Student: The target is the ribonuclease P protein component from Planctomycetota: MYNVGRMSYPAGKNLRLRLSNEISRVFDAGRRASDGRMTLWGAPSPAPTPARLGVAVSKKHGNAVRRNRVKRLCREAFRLLRPKLPPDMDFMIVPRVDNNMSLDGLRESILRLTWKIANEASARREQEQ

The starting minibinder is: MEIKRIYVGKAEKEGEEPRAVFFIDYGDEIELYTVDSDFPEENADSLLDVAKEIKKEDLDRLENGELVKLTKDGTSVTLRKAKQ

Co-folded model of the target and the binder:
Amino acid sequence: MYNVGRMSYPAGKNLRLRLSNEISRVFDAGRRASDGRMTLWGAPSPAPTPARLGVAVSKKHGNAVRRNRVKRLCREAFRLLRPKLPPDMDFMIVPRVDNNMSLDGLRESILRLTWKIANEASARREQEQ
Amino acid sequence: MEIKRIYVGKAEKEGEEPRAVFFIDYGDEIELYTVDSDFPEENADSLLDVAKEIKKEDLDRLENGELVKLTKDGTSVTLRKAKQ
Repeated sequence: MYNVGRMSYPAGKNLRLRLSNEISRVFDAGRRASDGRMTLWGAPSPAPTPARLGVAVSKKHGNAVRRNRVKRLCREAFRLLRPKLPPDMDFMIVPRVDNNMSLDGLRESILRLTWKIANEASARREQEQ
Repeated sequence: MEIKRIYVGKAEKEGEEPRAVFFIDYGDEIELYTVDSDFPEENADSLLDVAKEIKKEDLDRLENGELVKLTKDGTSVTLRKAKQ
């Protein structure tokens, strides 16, 4: 009737933006914030969820090995922060080229920029009421 | 650096699942991005090369709200202008 062992999540229920329509929606309706490390786009998620992530890396970062490393650093920084990030939001990270990219620096930018976007959305809604 | 426009879409290659892509148009250059963070970037290099196929006529069509399809070496990318 029910499994006494560990439950596992079904495939496709992770917290990453993977589908074309999910990503397009963030760029179609999202707000943008930037600092010296990244540009961040954010839009409300279609349903209640912890913050979800997409990462976009241009070829200006270097070869494929370098670009994979940049993606991994962004994903790890976001994962570590997720409980502290605005829920019910989808975010796209577009990191700037940085030869000294660090996990701590990425975490600082992610925390600041995600809340800037979320707080601006709340302020706009109040003004429209 | 000022972003002029964003184009969104998907890339398709036979035997592979479609992947989300977007272009950022800075006015004086256009960069293609892929967003599938689970895929090795080695598998994305042919998608990044499709950006070299974009022409002025394609940009005009995108500005007019049309879908544009670019094809190179068995890979196709279909784009539209982002709505905002």

Tutor: Every structure here is computed, and each change in binding reflects how a prediction model scores the interface, not a measurement.

Student: What does S37→D + E41→M + A82→Y do to the binder? S37 touches target R75, helical E41 forms salt bridges with target R67 and K71, and A82 grazes target F27 and D28.

Tutor: It scores far below the starting design, with no reliable pose. Methionine cannot keep those salt bridges, a plausible cost, but the changes are not separated.

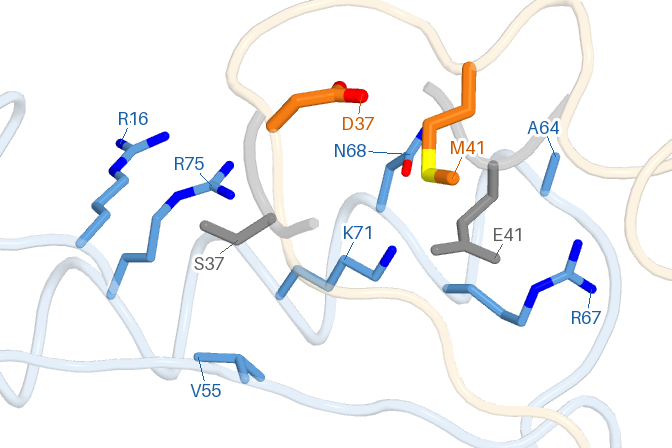
E41→M and S37→D near target R67, K71 and R75, with old side chains gray, new ones orange and target residues blue. The close-ups each come from a single predicted structure, whose polar contacts are dashed; the text goes by what most predictions agree on, which may be fewer bonds.

Student: And I3→V + F22→Y + Q84→L? I3 rests on target R32, strand residue F22 on target F27 and A56, and terminal Q84 on target D28.

Tutor: A large predicted loss, and the binder's placement is uncertain. Tyrosine's hydroxyl may sit poorly in a nonpolar patch, though either other change could contribute.

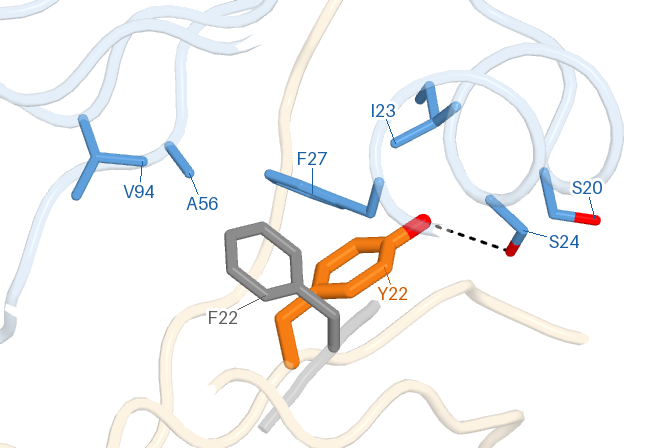
F22→Y near target I23, F27 and A56.

Student: What about Y33→F? This strand tyrosine lies against target A56, V57, S58 and V94.

Tutor: It scores level with the start and is not kept. Phenylalanine touches the same residues, suggesting that the ring matters more than the hydroxyl.

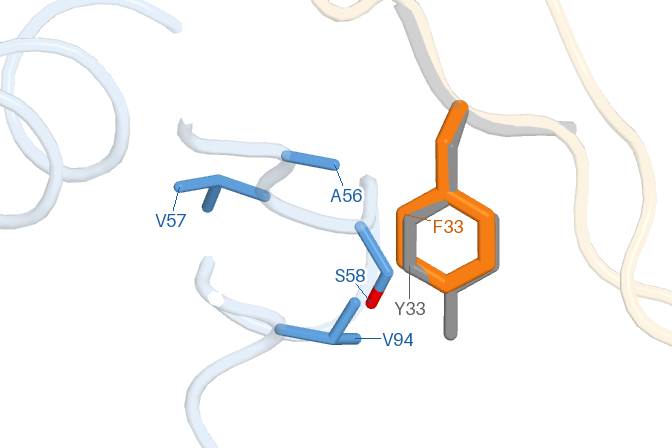
Y33→F beside target A56, V57, S58 and V94.

Student: Next is E29→Q + A82→M + K83→E, all in loops. E29 pairs with target K60, A82 skims target F27, and K83's backbone hydrogen-bonds to target D28.

Tutor: The predicted effect is negative, and no dependable pose emerges. Removing a salt bridge and putting an acid near D28 could both hurt.

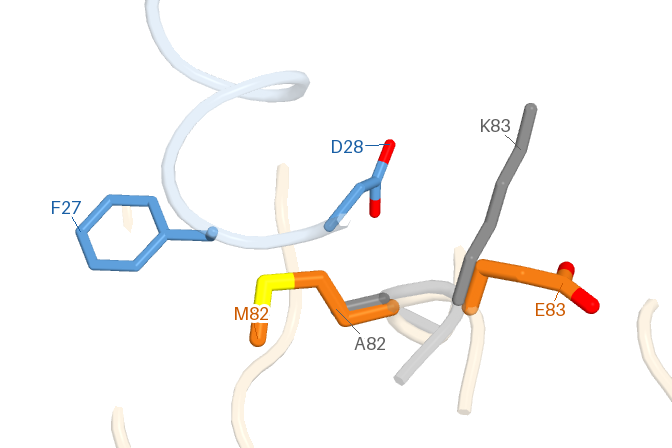
A82→M and K83→E near target F27 and D28, with the variant laid onto the earlier pose.

Student: How does I3→V + E31→D + A82→H fare? I3 touches target R32, strand residue E31 forms a salt bridge with target K60, and A82 is at the edge of target F27.

Tutor: Predicted affinity falls sharply. Valine and aspartate shorten their side chains while histidine adds bulk, but without a trustworthy pose the cause stays open.

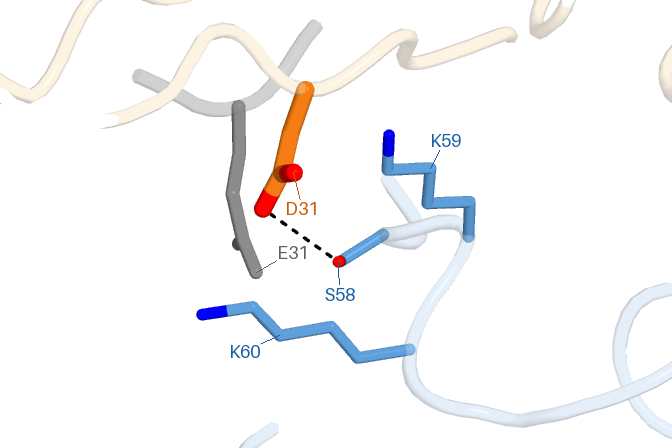
E31→D near target S58, K59 and K60.

Student: Consider E31→Y + D45→Y + Q84→Y. E31 pairs with target K60, helical D45 with target R67, and Q84 touches target D28.

Tutor: That design is inferior by the score, and its docking is unresolved. Giving up acids on a basic surface might cost something, though no single change can be blamed.

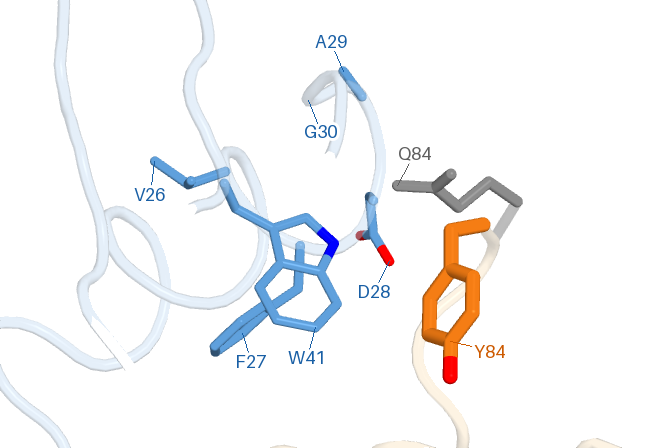
Q84→Y near target F27, D28 and G30.

Student: What of I3→F + I6→W + V35→Y? I3 meets target R32, strand residue I6 meets target F27 and W41, and loop residue V35 meets target I23 and M92.

Tutor: A predicted loss, with no settled pose. The aromatic rings may crowd places that held smaller aliphatic side chains.

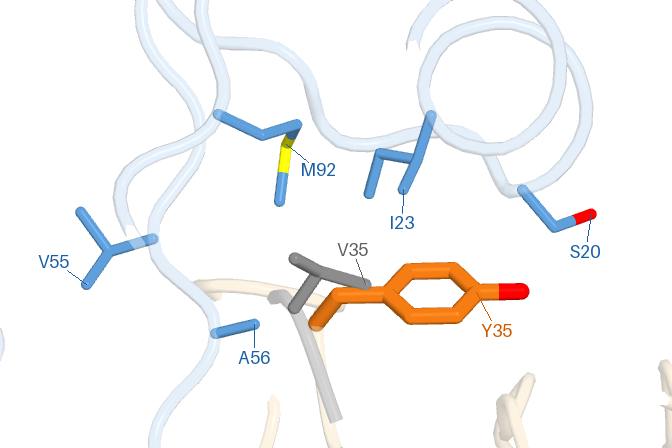
V35→Y near target I23, A56 and M92.

Student: And Q84→D alone, where the glutamine rests on target D28?

Tutor: It scores below the start. Aspartate makes no steady contact, perhaps because D28 repels it, and binder E41 loses its backbone hydrogen bond to target N68.

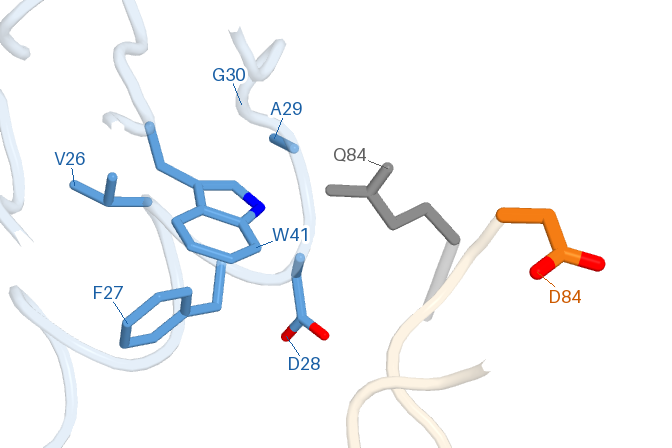
Q84→D near target F27, D28 and G30.

Student: Then I6→M + K52→R + Q84→I? I6 touches target F27 and W41, helical K52 sits near the like-charged target K59, and Q84 touches target D28.

Tutor: Predicted affinity falls, and the pose is uncertain. Arginine retains the like charge and isoleucine gives up a polar amide, but their separate effects are unknown.

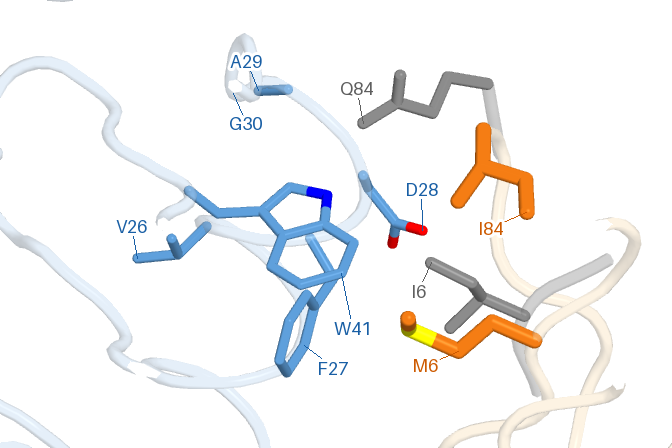
I6→M and Q84→I near target F27, D28 and W41.

Student: What happens with E31→R? The glutamate lies against target K60 and forms a salt bridge with it.

Tutor: It scores far above the start and becomes the current lead. Arginine still touches K60, without the salt bridge. Binder T34 gains a backbone-to-backbone hydrogen bond with target V57, and binder F22 reaches target V94. Charge alone would suggest the opposite outcome, so better seating of the strand may be the reason.

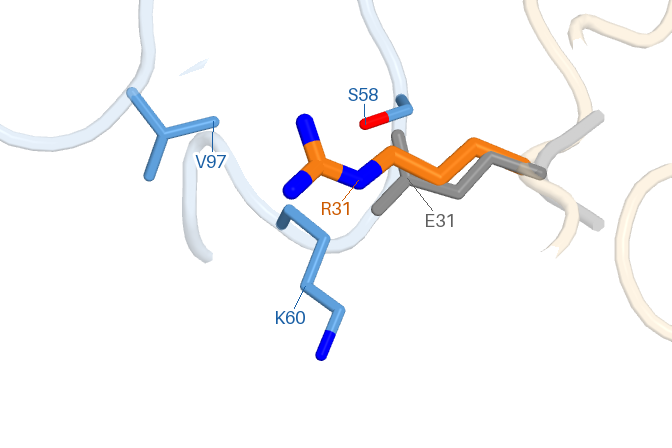
E31→R near target S58, K60 and V97.

Student: On that lead, what about A20→P + F22→V + S37→D? A20 touches target S20 and I23, F22 covers target F27, A56, M92 and V94, and S37 touches target R75.

Tutor: A predicted gain, and all three are carried forward. Proline keeps alanine's contacts, while valine retains only F27. D37 forms salt bridges with target R16 and R75, as binder D38 loses its own with R16, and binder E41 gains one with target K59. An acid between arginines is an appealing explanation, but it is not isolated, and the same change appeared in an earlier losing combination.

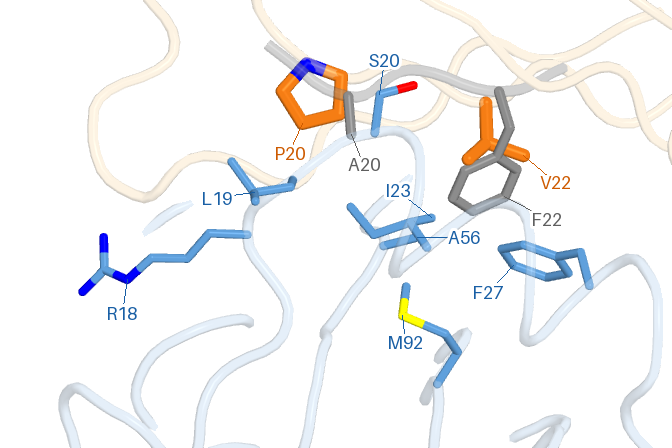
F22→V and A20→P near target S20, I23 and F27.

Student: Next, I6→V + D36→S + L48→E. I6 touches target F27 and W41, D36's backbone hydrogen-bonds to target K71, and helical L48 leans on target K59.

Tutor: The predicted effect is positive, so this becomes the current lead. V6 touches only F27, S36 keeps the backbone bond, and E48 stays against K59, where a negative charge may help. Binder I24 also reaches target V94, and binder V35 gains a backbone hydrogen bond to K71. The credit belongs to the set.

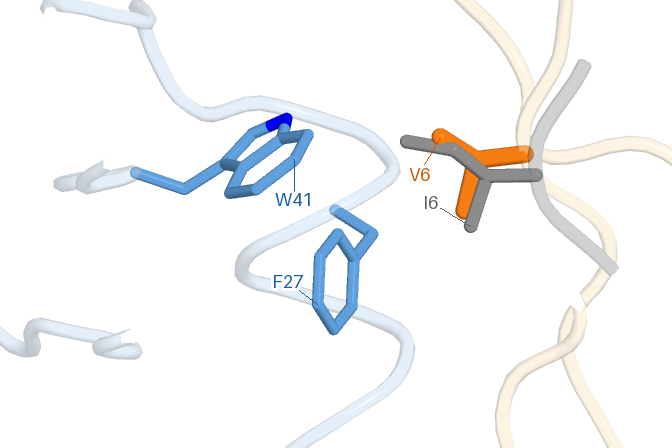
I6→V beside target F27 and W41.

Student: What about L32→A? This strand leucine only brushes target V57, S58 and K59.

Tutor: The score is essentially unchanged, and the lead stays. Alanine is just as peripheral, so this side chain probably contributes little. Binder V35's bond to target K71 disappears without evident cost.

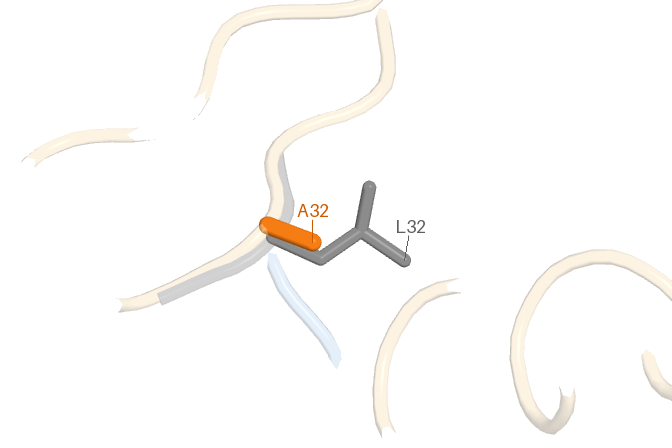
L32→A, with no target residue close enough to be drawn.

Student: And Y33→F + T34→L + D37→S? Y33 lies along target A56 to S58 and V94, T34 pairs backbones with target V57, and D37 bridges target R16 and R75.

Tutor: It is far inferior to the current lead by the score. F33 and L34 preserve those contacts, but S37 hardly reaches the arginines, and binder E41 loses its salt bridge to target K59. Since Y33→F was neutral earlier, the missing acid is a likely cause, although L34 may share the blame.

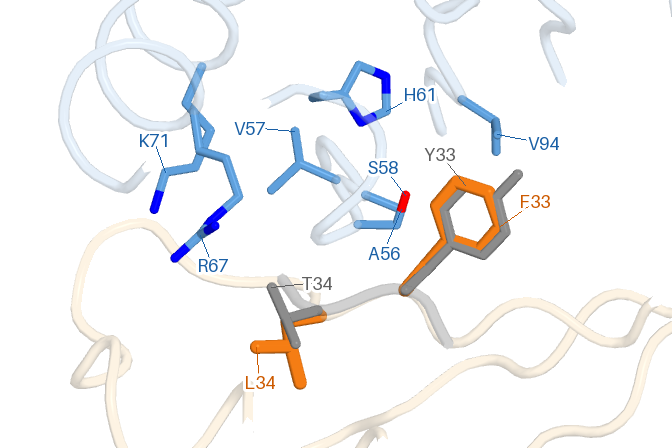
Y33→F and T34→L near target A56, V57, S58 and V94.

Student: How about I3→L? This loop isoleucine now rests on target R32 and W41.

Tutor: Predicted affinity falls. Leucine makes only glancing contact with both, and the salt bridge from binder E41 to target K59 goes too. Isoleucine's shape, rather than hydrophobicity alone, seems to suit this spot.

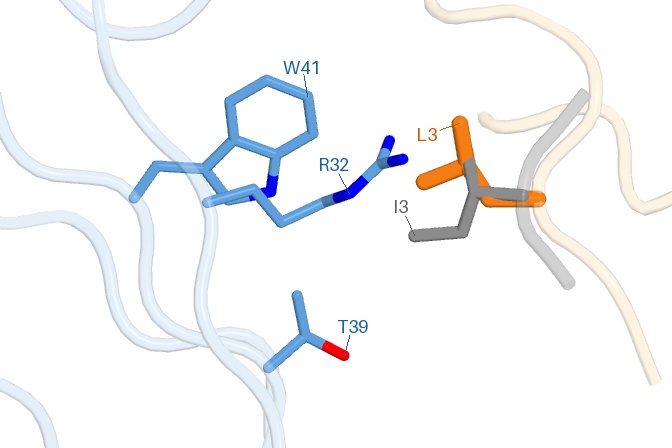
I3→L near target R32, T39 and W41.

Student: What does A82→P do? In the current lead, the alanine sits against target F27.

Tutor: It scores below the lead. Proline still touches F27, so the contacts offer no clear explanation. It might constrain the tail's backbone unfavorably.

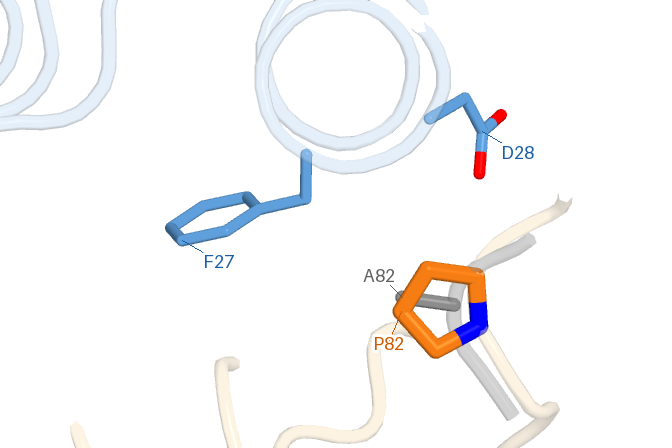
A82→P beside target F27 and D28.

Student: And D37→W? Besides pairing with target R16 and R75, the aspartate has a backbone hydrogen bond to target N68.

Tutor: The predicted effect is negative. Tryptophan spreads over target R16, L53, G54, V55, C74 and R75 and hydrogen-bonds to L53's backbone. However, its position loses both salt bridges, and binder E41 and D45 lose theirs to target K59. Broader packing apparently cannot replace the charge pairing.

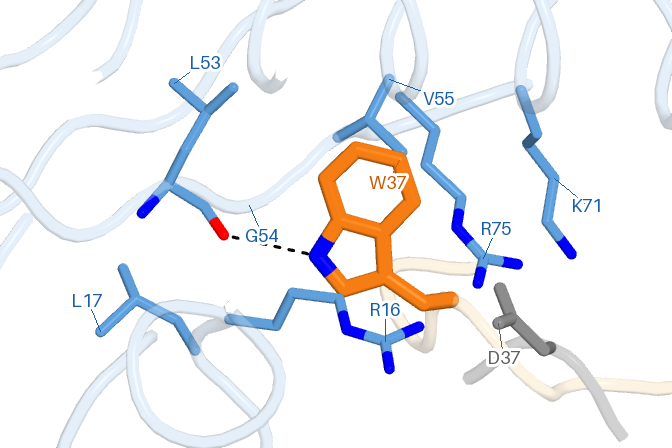
D37→W near target R16, L53, V55 and R75, with the old binder laid onto the new pose.

Student: What about V6→L? The valine touches target F27.

Tutor: A large predicted loss. Leucine reaches target W41 as well, but binder A82 comes off F27 and binder E41 loses its salt bridge to target K59. The longer side chain may disturb the seating around F27, which would fit the losing combinations with methionine or tryptophan here.

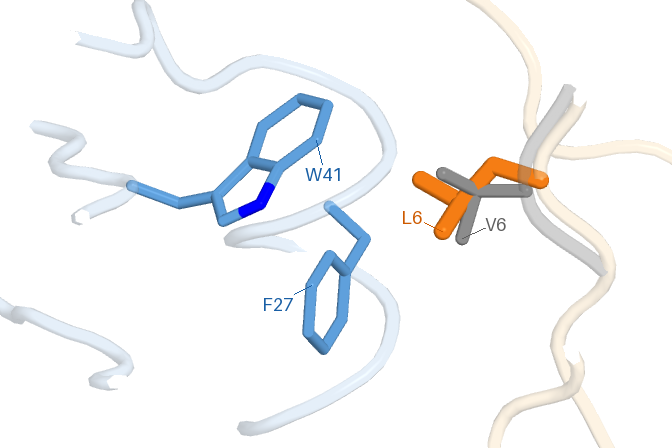
V6→L beside target F27 and W41.

Student: Which design is best overall?

Tutor: The one carrying I6→V + A20→P + F22→V + E31→R + D36→S + S37→D + L48→E. It scores far above the start, with a confidently predicted interface: MEIKRVYVGKAEKEGEEPRPVVFIDYGDEIRLYTVSDDFPEENADSLEDVAKEIKKEDLDRLENGELVKLTKDGTSVTLRKAKQ

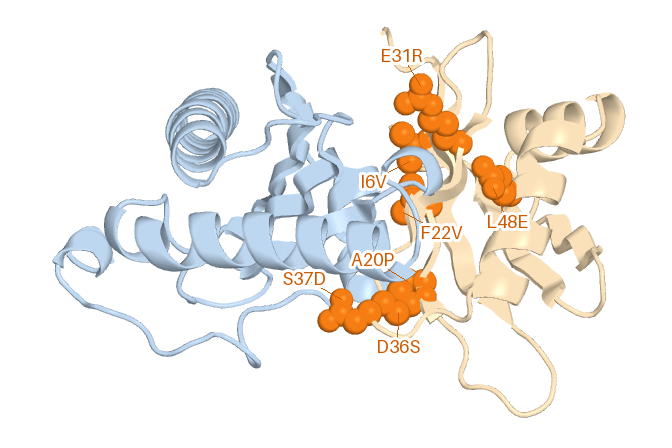
The whole final complex, with the target pale blue, the binder pale orange and side chains that differ from the start as orange spheres.

Student: So what does this target want from a binder?

Tutor: The predictions favor compact nonpolar side chains around target I23 and F27, supplied by binder V6, V8, P20, V22, V35 and A82, with isoleucine at binder position 3 against target R32 and W41. They favor a strand that pairs with target V57 through binder T34, with tyrosine or phenylalanine at 33 and arginine at 31, despite nearby target K60.

The target's basic face is best met by acids: binder D37 between target R16 and R75, and binder E41 and D45 toward target K59, with E41 also reaching target R67. Near target D28, the preferred design keeps binder R80, K83 and Q84.

The predictions argue against leucine at binder positions 3 or 6, proline at 82, aspartate at 84, and trading the acid at 37 for bulk, even when that bulk touches more of the target.